A phenylalanine on one helix of ribosomal RNA large subunit methyltransferase H, from Amygdalobacter, lies at the heart of a hydrophobic patch bordered by charged residues. This protein, possibly just one domain of it, is the target of a 68-residue minibinder. All structures and outcomes here are computed, and none has been measured.

Target: MQVQIVAVGSVKEKYILTGISDFQKRLRRFCNLSIVEITAQPDQMEARRALKIEADLIRQKWLTKAYKVALTPHGKELSSEELAAKLPKWLEQGNSELTLIIGSSRGLAADIIKECQATWAFGPLTLTHGVARFIAIEQIYRAYKINANEAYHK

Starting binder: MLSEEEARRRRLSEIAIRLYEHIAEKPENSPEALREFYKLLQRIFGAYMTEEARRRFEELRREVLARQ

Co-folded model of the target and the binder:
Amino acid sequence: MQVQIVAVGSVKEKYILTGISDFQKRLRRFCNLSIVEITAQPDQMEARRALKIEADLIRQKWLTKAYKVALTPHGKELSSEELAAKLPKWLEQGNSELTLIIGSSRGLAADIIKECQATWAFGPLTLTHGVARFIAIEQIYRAYKINANEAYHK
Amino acid sequence: MLSEEEARRRRLSEIAIRLYEHIAEKPENSPEALREFYKLLQRIFGAYMTEEARRRFEELRREVLARQ
């Protein structure tokens, strides 16, 4: 089973990169989780142009036949139990491939969201690139632990 | 029994505390990194944390930093 995170922007905090890498290691017995980083466009670029360039880059990297979930503020807020229930259904519908897309502070181009089969929101947070990715991978890990009936925290 | 807003605050509080715990579990992360991350999580999550969670988060920070 393939779980791909396609995320716009770089992560500055080394301790966050280490934490994300540790979750990837913990996830190996459940799935193959990969993270693909998309170059964020400069902040001074016009938003519509930046989103279009980023959308083109996202399409070049995402698993074309995967079930695709867009992280967007207007998406569905999910409890950990709800995410755990949806995750196996999403993977089944994507032939064991799932792509989660995380945009920049500008969000995601509307075209990208329309090409996705589902949307997901964490809440009304203003996120850095690093923290958005960290939440996503932690929540995916928690969902797998719930589905395995395993205590997440000892 | 919880309002939708209170349920959201409890969920976001749990996420913030769990991310901090994960970083704090790693002995290779310096006290400086832990202090930086606490400030970052407060900036992002602070307005959405419950009062209970805010107190627990502060206690956890003190406990973790006391270990070095």

The phenylalanine is target F134, and the binder's first two helices and their connecting loop cover it and its surroundings. Substitutions are always in the binder, and each trial is compared with the parent, the best design so far.

Trial 1 is E14Q/I23W/K26V. E14 and K26 form salt bridges with target R142 and D22, and I23 rests on target Y15 and F134. The result is a large predicted loss, with no reliable placement of the binder. Removed charge pairs or crowding by tryptophan could be responsible.

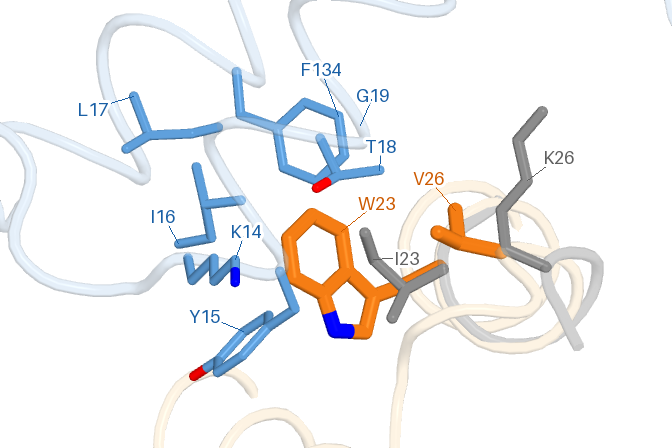
I23W/K26V overlaid on the parent's pose near target Y15, T18 and F134, with old side chains gray, new ones orange and target residues blue. Only one of the repeated predictions is pictured each time, with dashes for its possible hydrogen bonds; the discussion ignores those that don't recur across predictions.

Trial 2, R8K/K26R/N29Q, alters R8, which pairs with target E77 and lies against P124, along with K26 at target D22 and N29, which grazes target Y15. It comes out far behind in the prediction. The binder docks differently, with K8 near target R26 and binder R26 on target T128. Conserving charge evidently does not guarantee the pose.

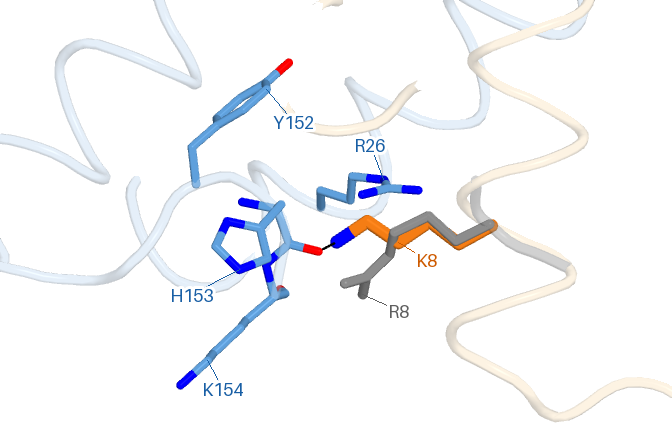
R8K beside target R26 and K154, with the old binder overlaid on the new pose.

In trial 3, R18V/E25K/E36V, the outgoing R18 lies on target E138 and Y152, E25 pairs with target R26, and E36 skims target Y15. The modelled interface deteriorates. V18 keeps only target E138 and K25 finds no lasting partner, so shorter reach and charge reversal are both plausible costs.

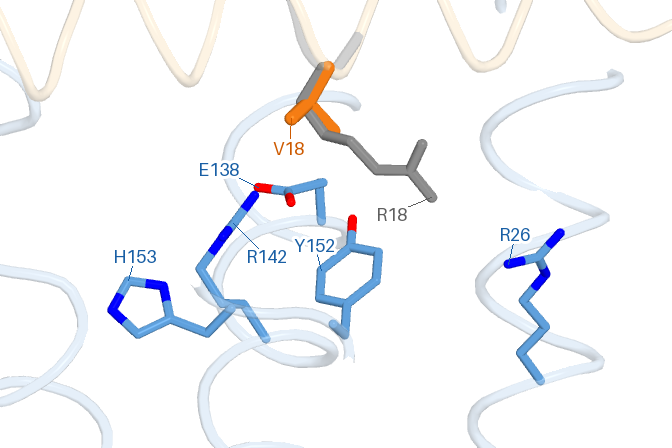
R18V near target E138, R142 and Y152.

Trial 4 is R11L/E14Q/Y48L. R11 and E14 pair with target E77 and R142, while R11 and Y48 hydrogen-bond to the target backbone at F122 and P124, respectively. The variant underperforms badly in silico. The binder shifts, putting L11 on target T18 and L48 on target Y152 and H153, perhaps because those polar links set its orientation.

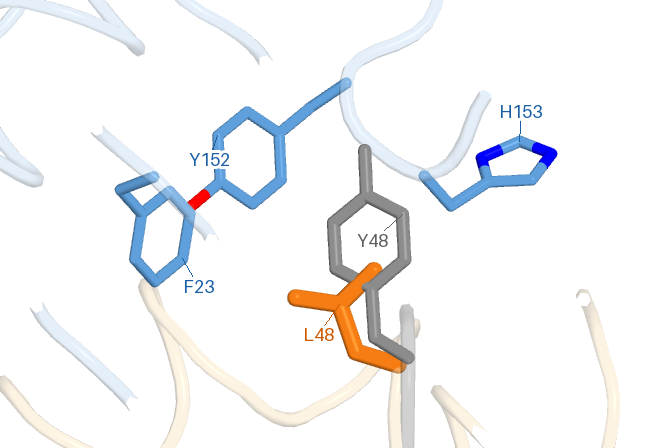
Y48L near target Y152 and H153, with the old binder overlaid on the new pose.

Trial 5, R18L/I23F/E36W, replaces R18 at target E138 and Y152, I23 at target Y15 and F134, and E36 at the edge of target Y15. It is predicted to impair binding severely, and no dependable pose emerges. As in trial 1, an aromatic at binder position 23 may be too bulky, though neither trial isolates it.

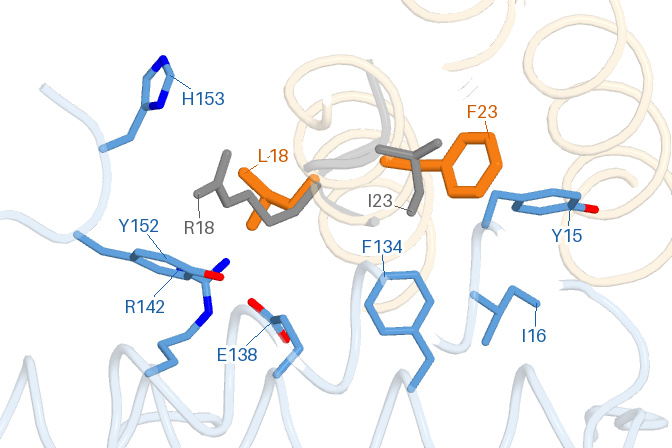
R18L/I23F overlaid on the parent's pose near target Y15, F134 and E138.

Trial 6 makes the single substitution Q42Y, at a helix 2 position with no persistent target contact. It comes out behind in the prediction. Y42 makes none either, so contacts do not explain the loss.

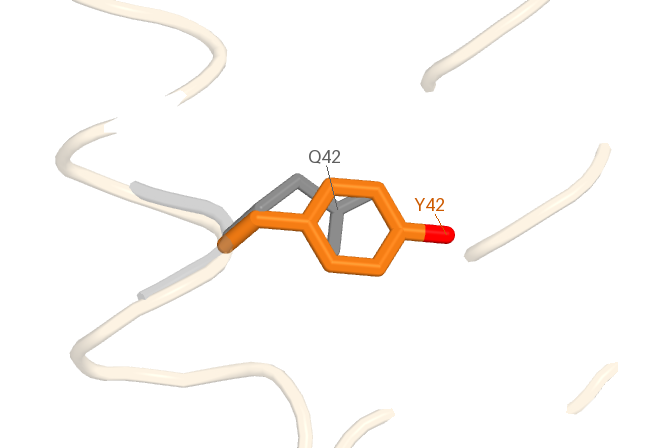
Q42Y, with no target residue near enough to show.

Trial 7 is R18N/L19P/Y48R. R18 touches target E138 and Y152, L19 target F134 and E138, and Y48 target P124 and L125. A large predicted loss follows. N18 hydrogen-bonds to target E138 and R142, but R48 loses target P124, and binder H22 slips off target G19 and F134. Proline probably distorts helix 1.

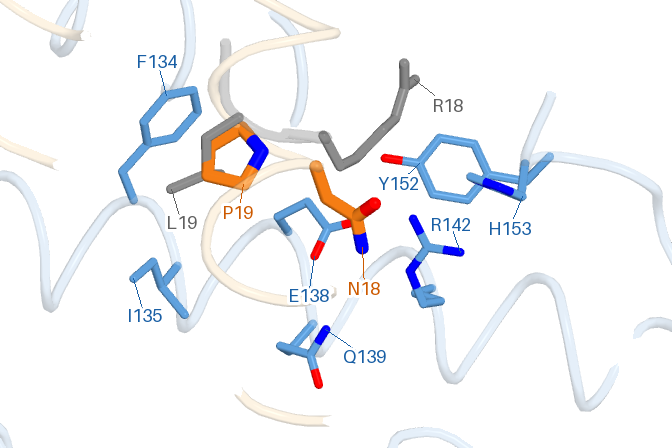
R18N/L19P near target F134, E138 and R142.

In trial 8, H22F/K26W/A33E, H22 hydrogen-bonds to target G19 and D22, K26 pairs with target D22, and A33 meets target Y15. The prediction is essentially unchanged, and the parent stays. F22 covers H22's old surface plus target R26, W26 lies on target T18 and D22, and E33 still meets target Y15. Added packing may offset the lost polar bonds.

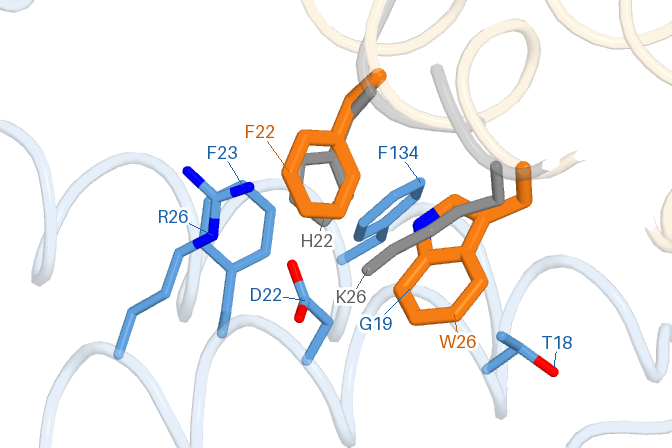
H22F/K26W near target T18, D22, F23 and F134.

Trial 9, E25R/F37M/Y48F, changes E25 at target R26, F37 at target Y15, I16 and F134, and Y48 at target P124 and L125. The modelled interface deteriorates sharply. R25 has no stable partner, M37 misses target I16, and F48 keeps its packing but lacks the hydroxyl for the backbone hydrogen bond. Any of these could contribute.

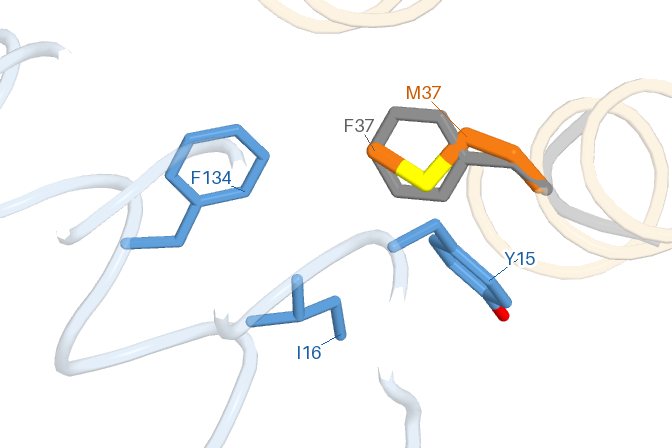
F37M near target Y15, I16 and F134.

Trial 10 is L40Q, where leucine lies against target V131. It comes out ahead in the prediction and becomes the parent. Q40 retains that contact and adds hydrogen bonds to target Y15 and T128. The position appears to straddle the rim of the hydrophobic patch, which suits a carbon stem with an amide tip.

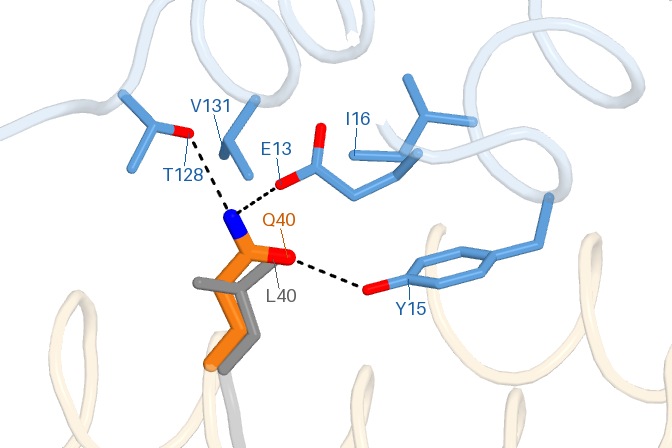
L40Q near target Y15, T128 and V131.

Trial 11, R8K/L12A/E14Y, alters the salt bridges of R8 and E14 with target E77 and R142, and L12's contact with target L125. The predicted loss is large, leaving no trustworthy pose. Disturbing charge pairing and packing together may leave this end of helix 1 unanchored.

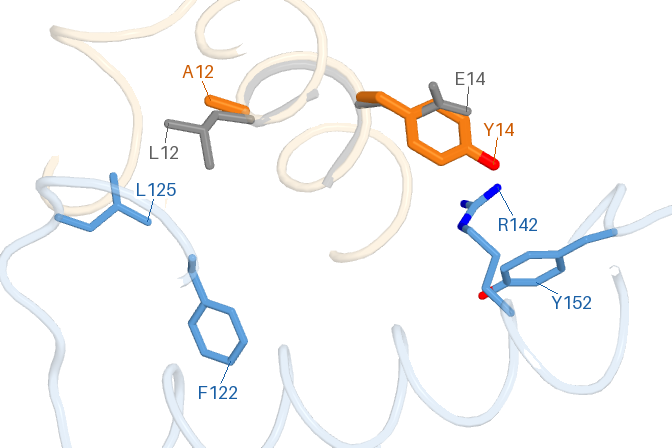
L12A/E14Y overlaid on the parent's pose near target L125 and R142.

Trial 12 is R11N/E36L/I44Q. R11 holds target E77 and F122, E36 brushes target Y15, and I44 sits on target L125 and V131. It underperforms heavily in silico. L36 settles on target Y15 and Q44 hydrogen-bonds to the backbone of target T128, but Q44 leaves target L125 and N11 loses arginine's links. The new contacts seemingly cannot replace the old.

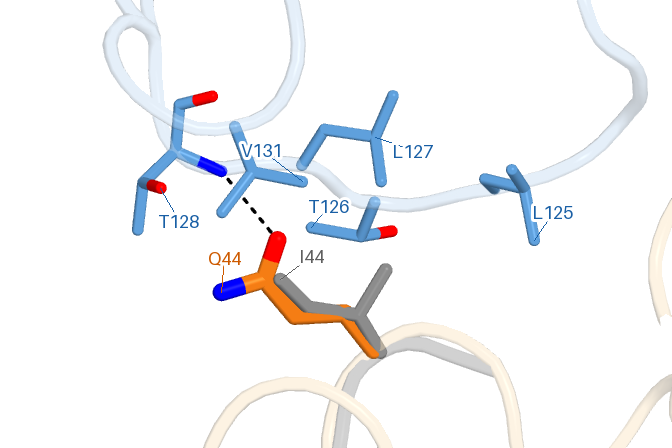
I44Q near target L125, T128 and V131.

In trial 13, E25M/Q40L/I44W, E25 is only loosely near target R26 and K154, Q40 bonds to target Y15 and T128, and I44 covers target L125 and V131. It comes out far behind in the prediction. M25 reaches target K154, L40 gives up the hydrogen bonds, and W44 moves onto target T126, L127 and T128. Tryptophan may not fit isoleucine's space, and the reversion probably adds to the cost.

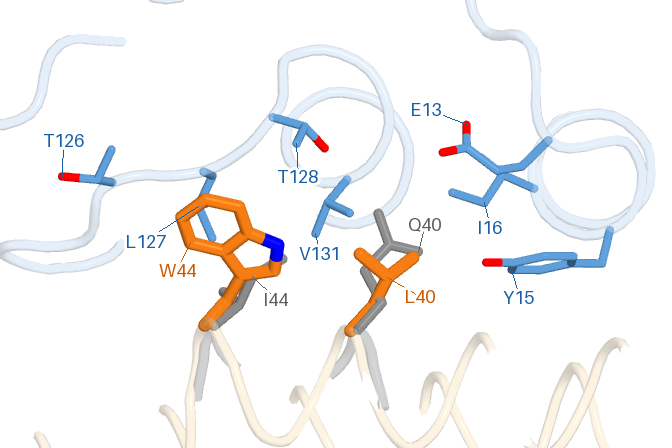
Q40L/I44W near target Y15, L127, T128 and V131.

Trial 14, E21A, trims a side chain that has no lasting target contact. The variant ties with the parent in silico and is not kept. A21 also stays clear of the target, and although binder R18 gains a salt bridge with target E138, it brings no evident benefit.

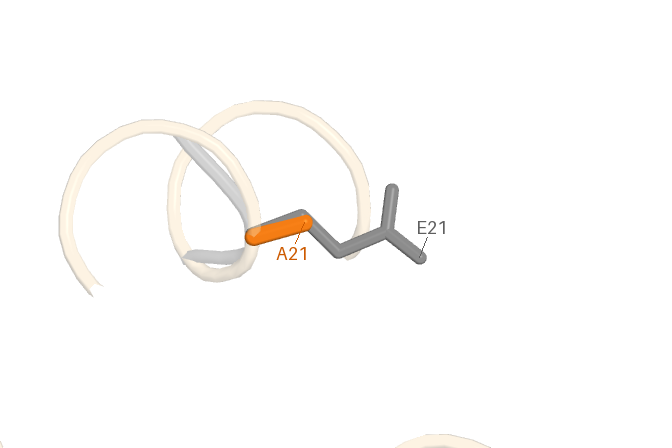
E21A, with no target residue within drawing range.

Trial 15 is N29V, at a loop residue that now rests on target Y15. The prediction holds level, and the parent is retained. V29 makes the same contact, suggesting that the amide matters little.

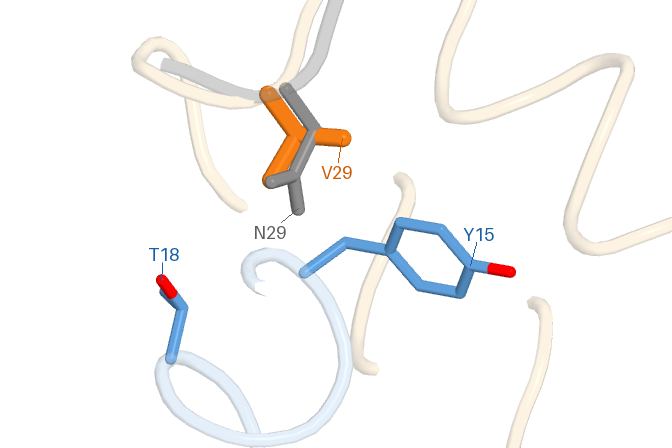
N29V near target Y15 and T18.

Trial 16, I23L/K26L/N29V, changes I23 at target Y15 and F134, K26 at target D22, and N29 at target Y15. It is predicted to improve binding, and all three substitutions pass into the new parent. L23 keeps isoleucine's partners, V29 only grazes the target, and binder R18 and E25 now engage target H153. L26 packs against target T18 and D22, giving up the salt bridge but also removing a positive charge near target R26. Since N29V alone makes no difference, the leucines are the likelier cause, though their shares cannot be separated.

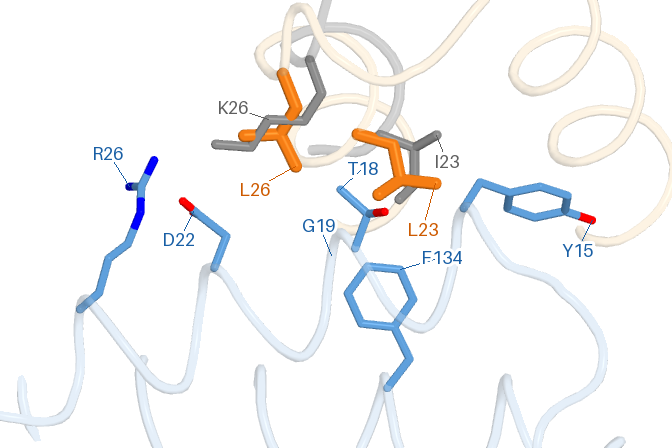
I23L/K26L near target Y15, T18, D22 and F134.

Trial 17 is R8F/E28K/F37Y. R8 pairs with target E77, E28 touches target T18, and F37 lies on target Y15, I16 and F134. The predicted loss is severe, and the binder cannot be placed with confidence. A missing salt bridge or a hydroxyl forced into a nonpolar spot might explain it.

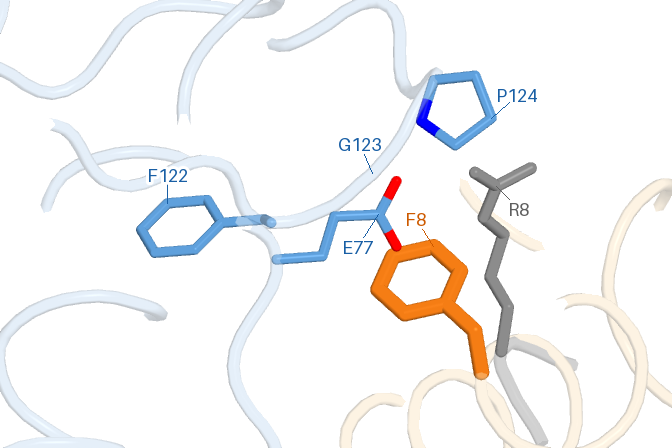
R8F overlaid on the parent's pose near target E77 and P124.

In trial 18, L12F/E21L/Q40W, L12 touches target L125, E21 is free, and Q40 hydrogen-bonds to target E13, Y15 and T128. The modelled interface deteriorates greatly. F12 spreads onto target F122 and P124, and L21 skims target H153, but W40 loses the hydrogen bonds. Binder F37 and I44 also part from target I16 and L125, as though the larger rings prop the interface open.

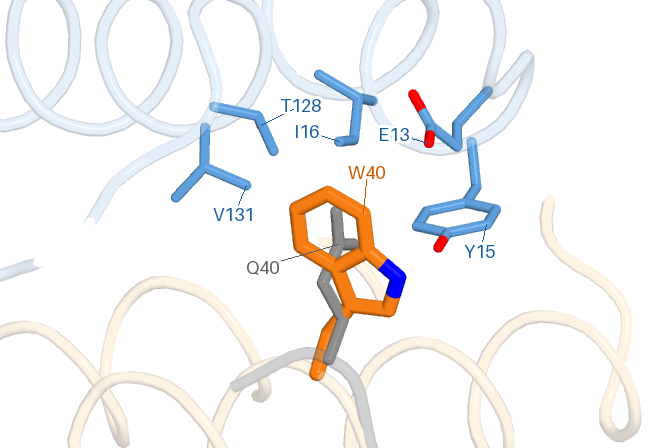
Q40W near target Y15, T128 and V131.

The best design overall is that of trial 16, carrying I23L/K26L/N29V/L40Q. It outperforms the starting binder in silico and has a confidently predicted interface.

Final binder: MLSEEEARRRRLSEIAIRLYEHLAELPEVSPEALREFYKQLQRIFGAYMTEEARRRFEELRREVLARQ

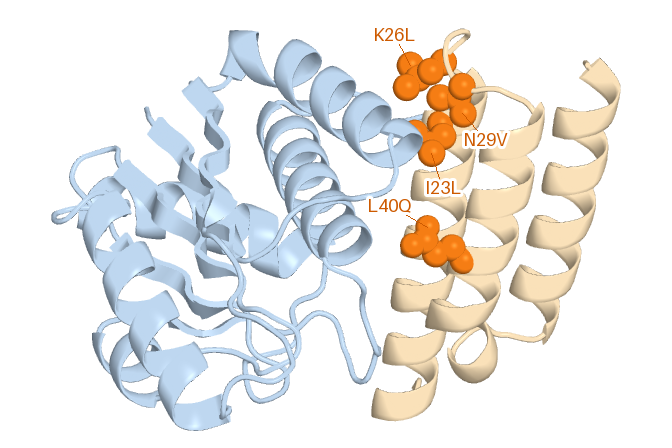
The final complex, with the target pale blue, the binder pale orange and the substituted side chains as orange spheres.

The predictions favor a closely fitted nonpolar core: binder L19, L23 and F37 around target F134, and binder L12, I15, I44 and F45 along target L125 and I135. Around it, they favor keeping binder R8 and R11 at target E77, E14 at target R142, R18 near target H153, and Y48 bonded to the backbone of target P124. Glutamine at binder position 40, reaching target Y15 and T128, is the only substitution with an isolated predicted gain. Leucine appears to suit binder position 26, a ring at 22 packs against target F23 and F134, and binder positions 21 and 29 tolerate small nonpolar side chains.

The predictions disfavor tyrosine at binder position 42. They also argue against aromatics at binder positions 12, 23, 40 and 44, proline in helix 1, positive charge at 25, and loss of the polar anchors, although these warnings all come from combined substitutions.